Designing a minibinder against a SnoaL-like protein

The target is a SnoaL-like domain-containing protein from Microbulbifer thermotolerans.

Target sequence: MRITNEGHKAHLRIESLLHQWAEAVRHNETAAIWRNHHPSARIFDALPPFQYPDVQSYRDNWDSWQPPFIEPPLFEFIDLQIHAGDTVACAHCVLHSKGILKGGRELDDRVRAIFGFIHCEGRWLINHQHISLPVRVESVNEGTSDSRTGAL

Starting minibinder: SLSERLRRKLADYLKREYGKSEEEARRVVEEAARGFPGSIIVRVGDQVYLGFPGTPFISRLTSEEEIEFYEALLELIEELN

Modelled complex:
């Protein structure tokens, strides 16, 4: 497979953008977190509300409060794959968070993530961000048979 | 008052489960109440999470004791609003 110089550049720029975003998140560097988001980016978190229609609405929640990590947490991409065209791109991964919250609780959790990107005036910008958790479908098979929580 | 009952419940949990002294347990309860004001409990299917709305962070709660503790803590935080 042949990778063009332009495709290689786009891939590298998006990879760098995502790692810069993750670094900003780890340190709660607010300006840097949103630097490469398109203002109209639509954001789906794993938790309510149903959606955030733009960066400002998401930022308003972000700025109001953050988890009380006692030091910058681990926040990294697992299995990051980037697919870049000329004007649009996407990436998907697992986001792994690990850290200690005030009071001693250990957080060590993973969510699924997908990002959409657009190329605007020489810059790649995040225009979609989607975080999800799988929902386990409960099997209700009780009565005379041995029933337990399924193996995970 | 409700807040006094919630503080008592949380402190007793810490003494029972983590061996804290009365003084230490009370201090930790107050520190935790200041540390978690924006968090929520979210039930998704059979899974329970301590969630942090507007962030990419989430933490699964895996024991009834943890769930009860954070439920009481969030109730205390609400009472202190």
């Amino acid at each position: 497979m042949r990778i063009t110089n332009e495709g290689h550049k786009a891939h590298l720029r998006i990879e760098s953008l995502l790692h810069q975003w993750a670094e900003a998140v780890r340190h709660n560097e607010t300006a840097a977190i949103w630097r490469n988001h398109h203002p109209s980016a639509r954001i789906f978190d794993a938790l309510p509300p149903f959606q955030y229609p733009d960066v400002q609405s998401y930022r308003d929640n972000w700025d109001s409060w953050q988890p009380p990590f006692i030091e910058p947490p681990l926040f990294e991409f697992i299995d990051l794959q980037i697919h870049a065209g000329d004007t649009v791109a996407c990436a998907h991964c697992v986001l792994h968070s690990k850290g200690i919250l005030k009071g001693g609780r250990e957080l060590d959790d993973r969510v699924r993530a997908i990002f959409g990107f657009i190329h605007c005036e020489g810059r790649w910008l995040i225009n979609h961000q989607h975080i999800s958790l799988p929902v386990r479908v409960e099997s209700v098979n009780e009565g005379t048979s041995d029933s337990r929580t399924g193996a995970l | 008052s409700l807040s006094e009952r919630l503080r008592r419940k949380l402190a007793d949990y810490l003494k029972r489960e983590y061996g804290k002294s009365e003084e230490e347990a009370r201090r930790v309860v107050e520190e935790a109440a200041r540390g978690f004001p924006g968090s929520i409990i979210v039930r998704v299917g059979d899974q329970v999470y301590l969630g942090f709305p507007g962030t990419p962070f989430i933490s699964r709660l895996t024991s009834e004791e943890e769930i009860e503790f954070y439920e009481a803590l969030l109730e205390l935080i609400e009472e202190l609003n």

Every complex here is a computer model, and every binding outcome is a prediction drawn from those models rather than a measurement.

We begin with A32->M in the binder's second helix, and predicted affinity rises. The alanine has no steady contact with the target, whereas methionine reaches a target loop and lies against K102 and G103. Binder Y18 also meets target G104. A long, flexible, nonpolar side chain probably covers surface that a methyl group cannot reach. This variant becomes the running best.

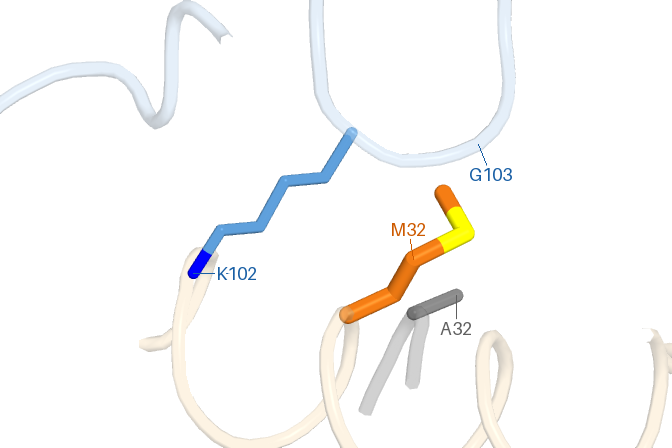
A32->M beside target K102 and G103, with the old side chain in gray, the new one in orange and target residues in blue. The close-ups each come from a single predicted structure, whose polar contacts are dashed; some don't hold up in repeat predictions, and the text doesn't count them.

Next come E31->L in the same helix and F57->Y in a binder loop, and the variant is predicted to bind far more weakly. No reliable complex emerges, so we have only the old contacts. E31 just grazes target K102, but F57 nestles among target V25, P67, F69, P73, F75 and S97. A hydroxyl may be hard to bury in that mostly nonpolar pocket, though either substitution could be responsible. We keep neither.

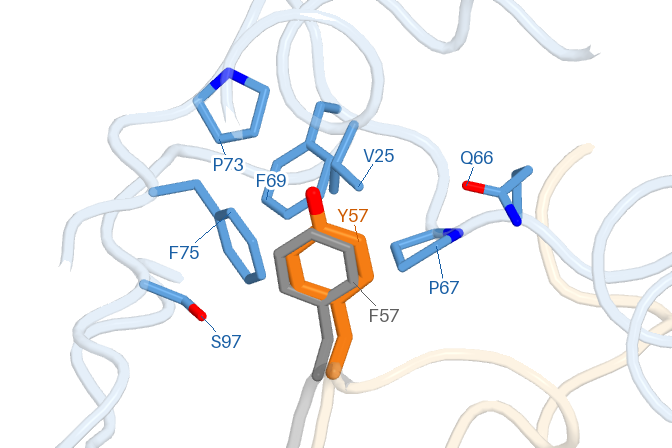
F57->Y with target V25, P67, F69, P73, F75 and S97.

Pairing P53->A in that loop with R60->I in the binder's third strand is computed to be unfavorable. The proline rests on target W65 and hydrogen-bonds through its backbone to target N61, while alanine only brushes them. At binder position 60, the backbone bond to target R105 survives, but the one to D109 goes. Either loss could matter, and the running best stands.

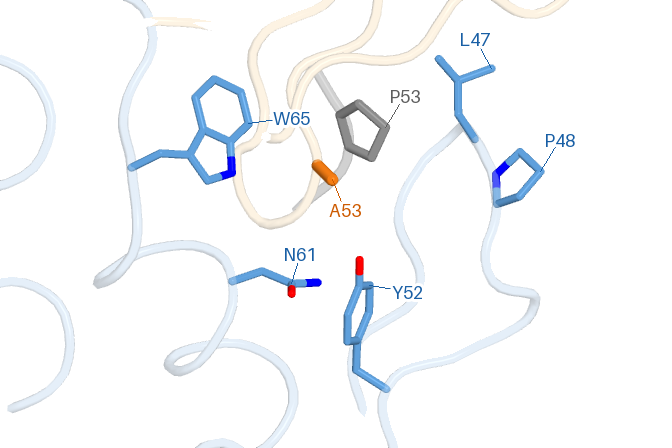
P53->A near target Y52, N61 and W65.

With M32->V and P56->I, predicted affinity falls sharply, and the binder finds no dependable placement. Valine is probably too short to reproduce methionine's contact with target K102 and G103. Replacing P56, which sits against target W62 and F75, removes a ring that restrains the loop. We cannot separate these effects, and both substitutions are dropped.

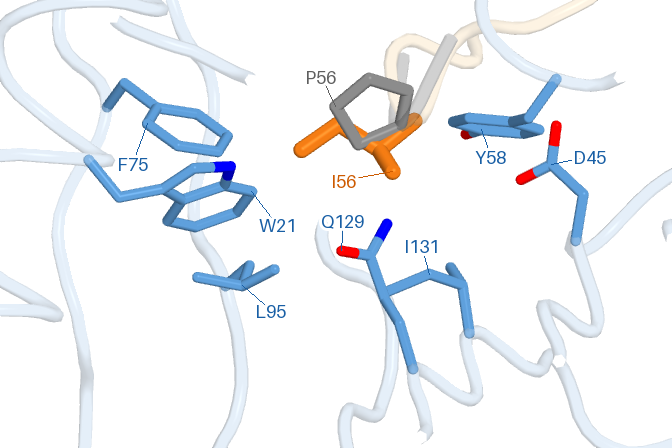
P56->I with target W21, Y58, F75 and I131 among its neighbors.

The loop substitutions G38->Y and T55->I give a much poorer predicted binder, without a trustworthy model of the complex. Beforehand, G38 skims target W65, and T55 lies against target W62 and P67 with its backbone bonded to D45. Both replacements add bulk, so crowding at either site is plausible. The running best is unchanged.

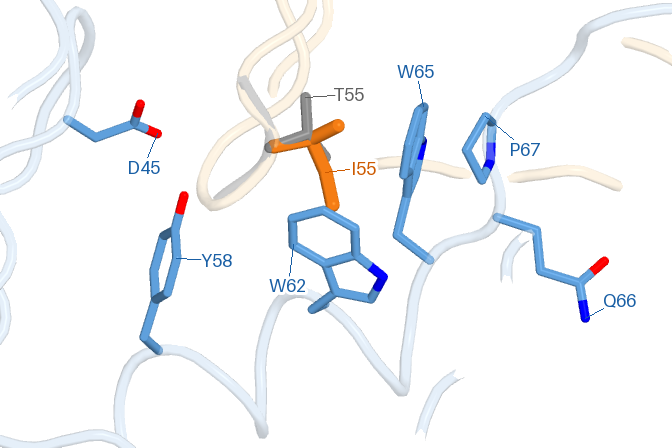
T55->I among target D45, Y58, W62 and P67.

Now take F36->Y and S39->A, both in the loop after the second helix, which together are expected to help. Tyrosine retains phenylalanine's contacts with target P68 and L101, adds contact with K102 and hydrogen-bonds to that residue's backbone. Binder position 39 hardly meets target W65 either way. A hydroxyl with a partner is the appealing explanation, although the pair does not isolate it. Both substitutions enter the running best.

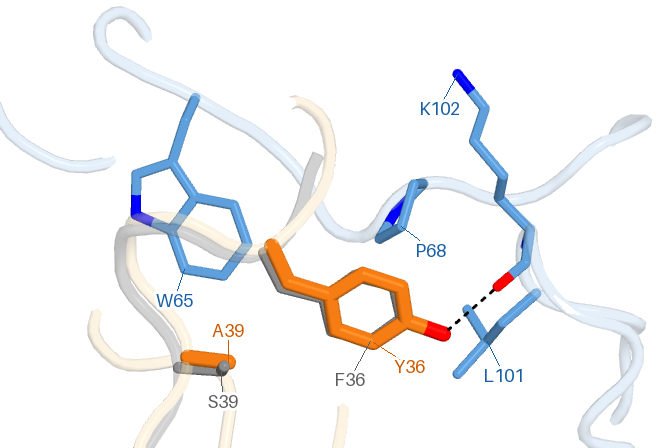
F36->Y and S39->A beside target W65, P68, L101 and K102.

On its own, M32->R is predicted to bind much more weakly. Arginine still touches target G103 and even hydrogen-bonds to its backbone, but the contact with K102 disappears, as does binder Y18's contact with target G104. Placing a positive charge near target K102 and R105 may cost more than the new bond returns. Methionine stays.

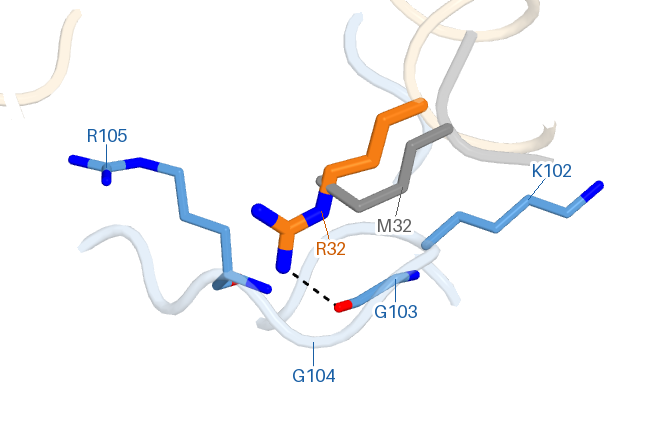
M32->R beside target K102, G103, G104 and R105.

Combining G54->I with F57->Y is computed to be strongly unfavorable, and the complex cannot be modeled with confidence. In the running best, the backbone of G54 hydrogen-bonds to target D45, Y52 and Y58, a close approach that probably leaves little room for a side chain. Tyrosine at binder position 57 has now appeared in two heavy predicted losses, but never alone, so its share remains uncertain. We discard the pair.

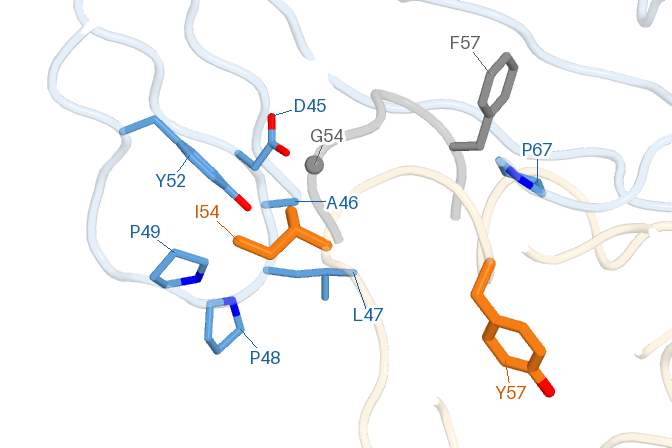
F57->Y and G54->I, with the variant laid onto the earlier design's pose, near target D45, L47, Y52 and P67.

T62->E, in the loop after the binder's third strand, leaves predicted affinity essentially unchanged. Neither residue holds a steady contact with the target, which fits a position that faces away from the interface. Binder S59 loses a hydrogen bond to target D109 at no evident net cost. The running best keeps its threonine.

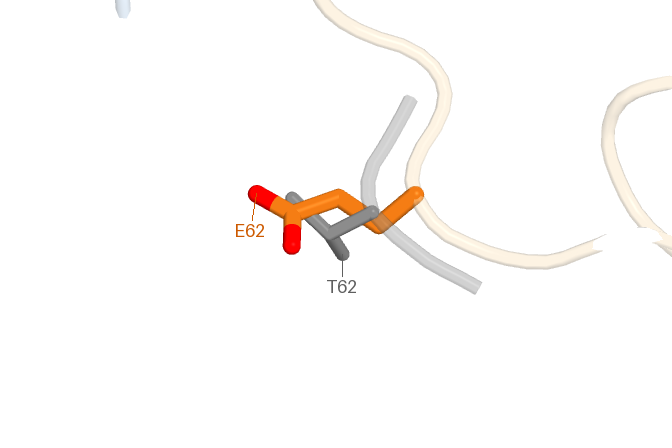
T62->E, with no target residue close enough to be drawn.

G38->I is expected to hurt. Where glycine only skims target W65, isoleucine leans on it and forms a backbone hydrogen bond with target S64. Elsewhere, however, binder F52 leaves target L101 and binder P53 loses its bond to target N61. The larger residue seems to gain local contact by disturbing the neighboring fit, which would also suit the earlier result with tyrosine here. Glycine stays.

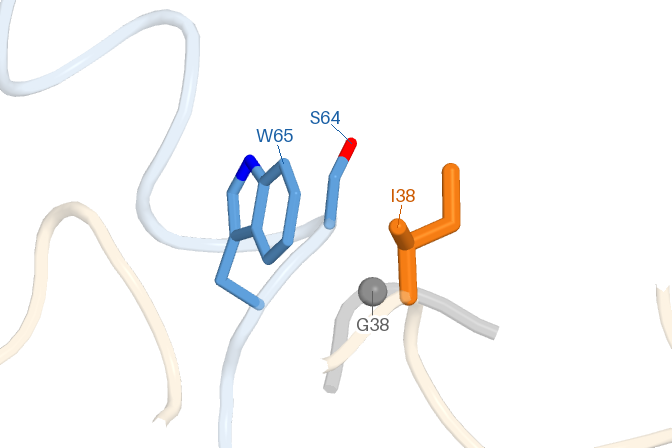
G38->I next to target S64 and W65.

Changing the binder loop with F52->L gives a poorer predicted binder. Phenylalanine spans target W65, P67 and L101. Leucine keeps W65 and picks up P68 but lets go of the other two, and binder T55 loses its hold on target D45 and P67. Being nonpolar is apparently not enough here, and the broad ring may also support the surrounding loop. We retain F52.

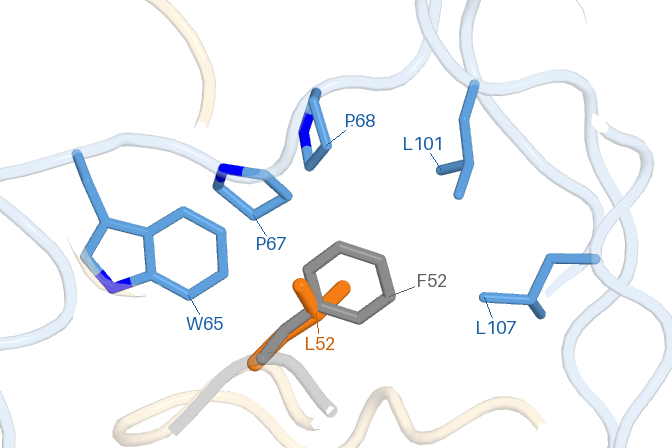
F52->L among target W65, P67, P68 and L101.

With Y36->M, predicted affinity falls. Methionine touches only target P68, giving up tyrosine's contacts with L101 and K102 and the hydrogen bond to the K102 backbone. A new salt bridge from binder E31 to target K102 does not make up the difference. This supports a role for tyrosine's ring, its hydroxyl or both, and it remains in the running best.

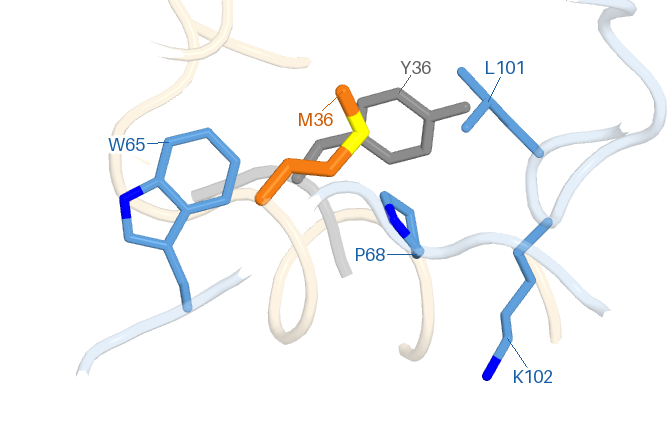
Y36->M beside target P68, L101 and K102.

A variant carrying Y36->V and Y70->R is a far poorer predicted binder, with no credible bound arrangement. Valine lacks the reach and hydroxyl that tyrosine brings to target P68, L101 and K102. Y70, in the binder's third helix, lies against target R105, so arginine there could bring like charges together. Both explanations are plausible, and neither substitution is kept.

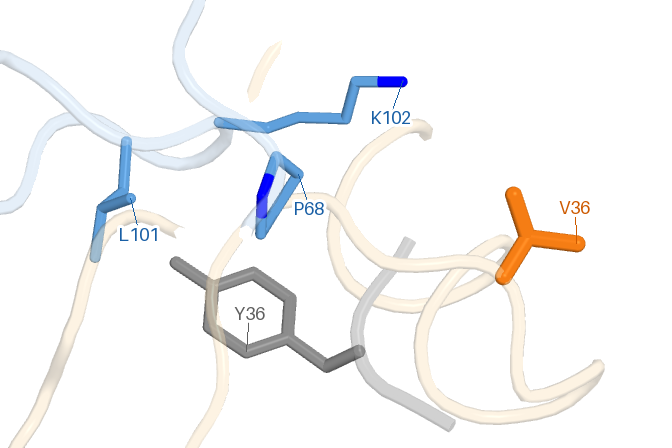
Y36->V, with the variant laid onto the earlier design's pose, near target P68, L101 and K102.

F57->M together with E66->A is computed to be roughly neutral. Methionine still meets target P67, F69 and F75, but no longer V25, P73 or S97. In the binder's third helix, alanine gives up the salt bridge to target R105. Binder F52 and P56 gain contacts with target P68 and I131, respectively, though the contacts do not really explain why the losses cost so little. The pocket apparently tolerates another nonpolar residue, but the running best stays as it is.

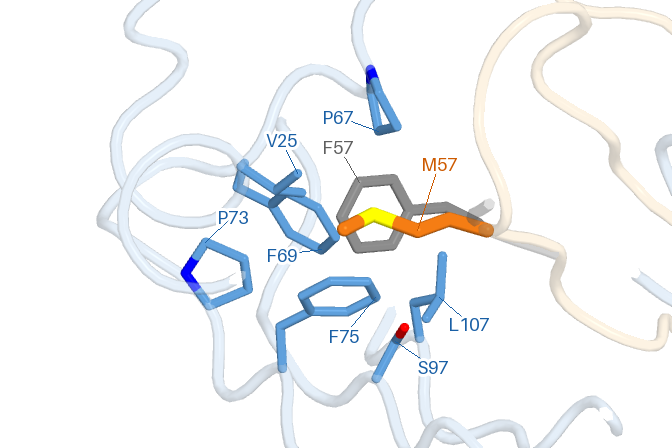
F57->M among target V25, P67, F69, P73, F75 and S97.

With G35->A, at the end of the second helix, the design is predicted to bind more tightly. Glycine only grazes target W65, Q66 and P68, whereas alanine settles against P68 and K102. Its methyl group probably fills a small gap, and alanine also tends to stabilize helices. The gain comes even though binder Y36 loses contact with target L101. We carry A35 forward.

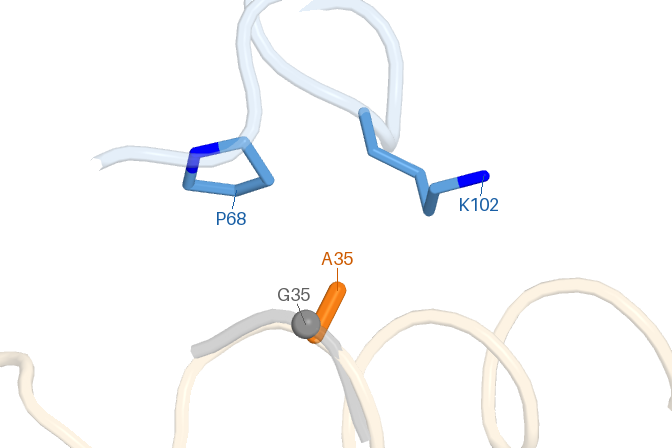
G35->A beside target P68 and K102.

The conservative pair T55->S and E66->D is computed to be favorable. Serine keeps the backbone bond to target D45 and the contact with P67, adding a backbone bond to Y58 and contact with W62. Aspartate preserves the salt bridge to target R105. Binder A35, P37 and A39 also engage target W65. Removing threonine's methyl may let the loop seat more closely, but the shorter acid could contribute too. Both join the running best.

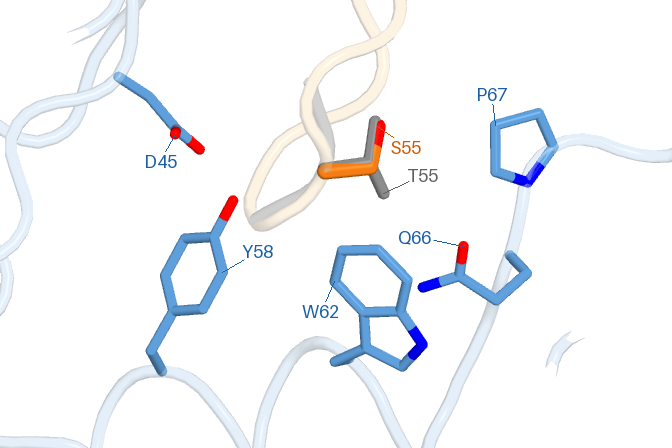
T55->S among target D45, Y58, W62 and P67.

P53->G is expected to hurt. Proline's backbone hydrogen bond to target N61 disappears, and glycine makes only glancing contact with target Y52 and N61. The earlier variant with alanine here lost the same bond, so proline's rigidity plausibly holds this loop in a useful shape. We keep P53.

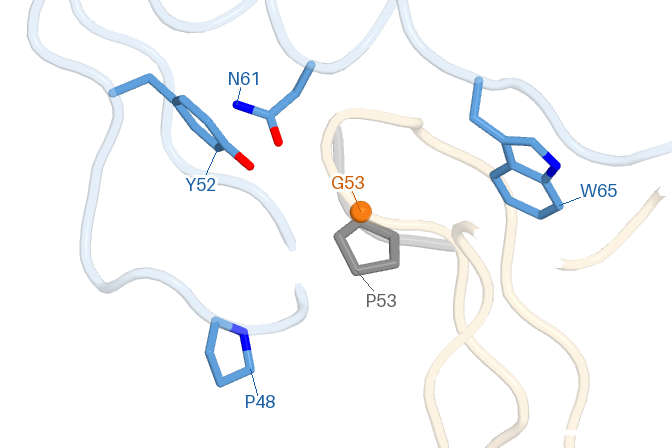
P53->G near target P48, Y52, N61 and W65.

The best design overall therefore carries A32->M, G35->A, F36->Y, S39->A, T55->S and E66->D. It is predicted to bind far more tightly than the starting design, and its interface is modeled with confidence.

Final sequence: SLSERLRRKLADYLKREYGKSEEEARRVVEEMARAYPGAIIVRVGDQVYLGFPGSPFISRLTSEEDIEFYEALLELIEELN

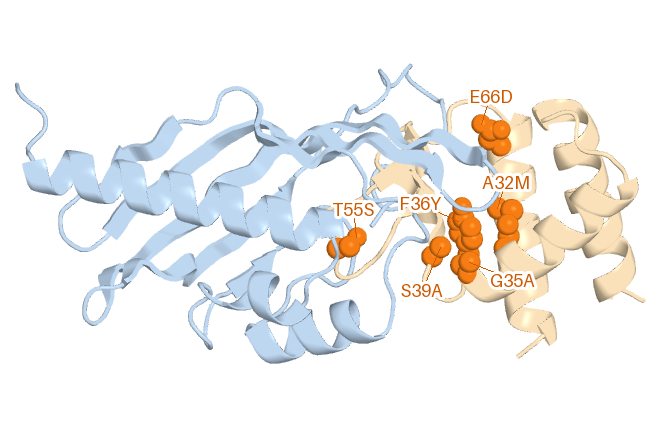
The final complex, with the target in pale blue, the binder in pale orange and side chains that differ from the start as orange spheres.

So what does this target want? The predictions favor a closely fitted binder loop from position 52 to 57. That means an aromatic ring at 52 against target W65, P67 and L101, proline at 53, and small residues at 54 and 55, whose backbones bond to target D45 and its neighbors Y52 and Y58. P56 rests on target W62 and F75, and a nonpolar residue at 57 occupies the pocket around target F69 and F75, with phenylalanine the fuller fit.

Along target P68 and K102 to G103, the predictions favor a long, uncharged side chain at binder position 32, alanine at 35 and tyrosine at 36. Binder I58 against target L47 and L133, the backbone bonds from binder R60, and binder D66 and Y70 beside target R105 round out the modeled interface, although the acid at 66 may be dispensable.

The predictions disfavor positive charge at binder position 32, nonaromatic replacements at 36 or 52, bulk at 38 and the loss of proline at 53. Isoleucine at 54 to 56, tyrosine at 57 and arginine at 70 also look risky, though they appear only in paired substitutions. Above all, the predictions favor additions that preserve the surrounding fit, since a new hydrogen bond or salt bridge can still come with weaker predicted binding.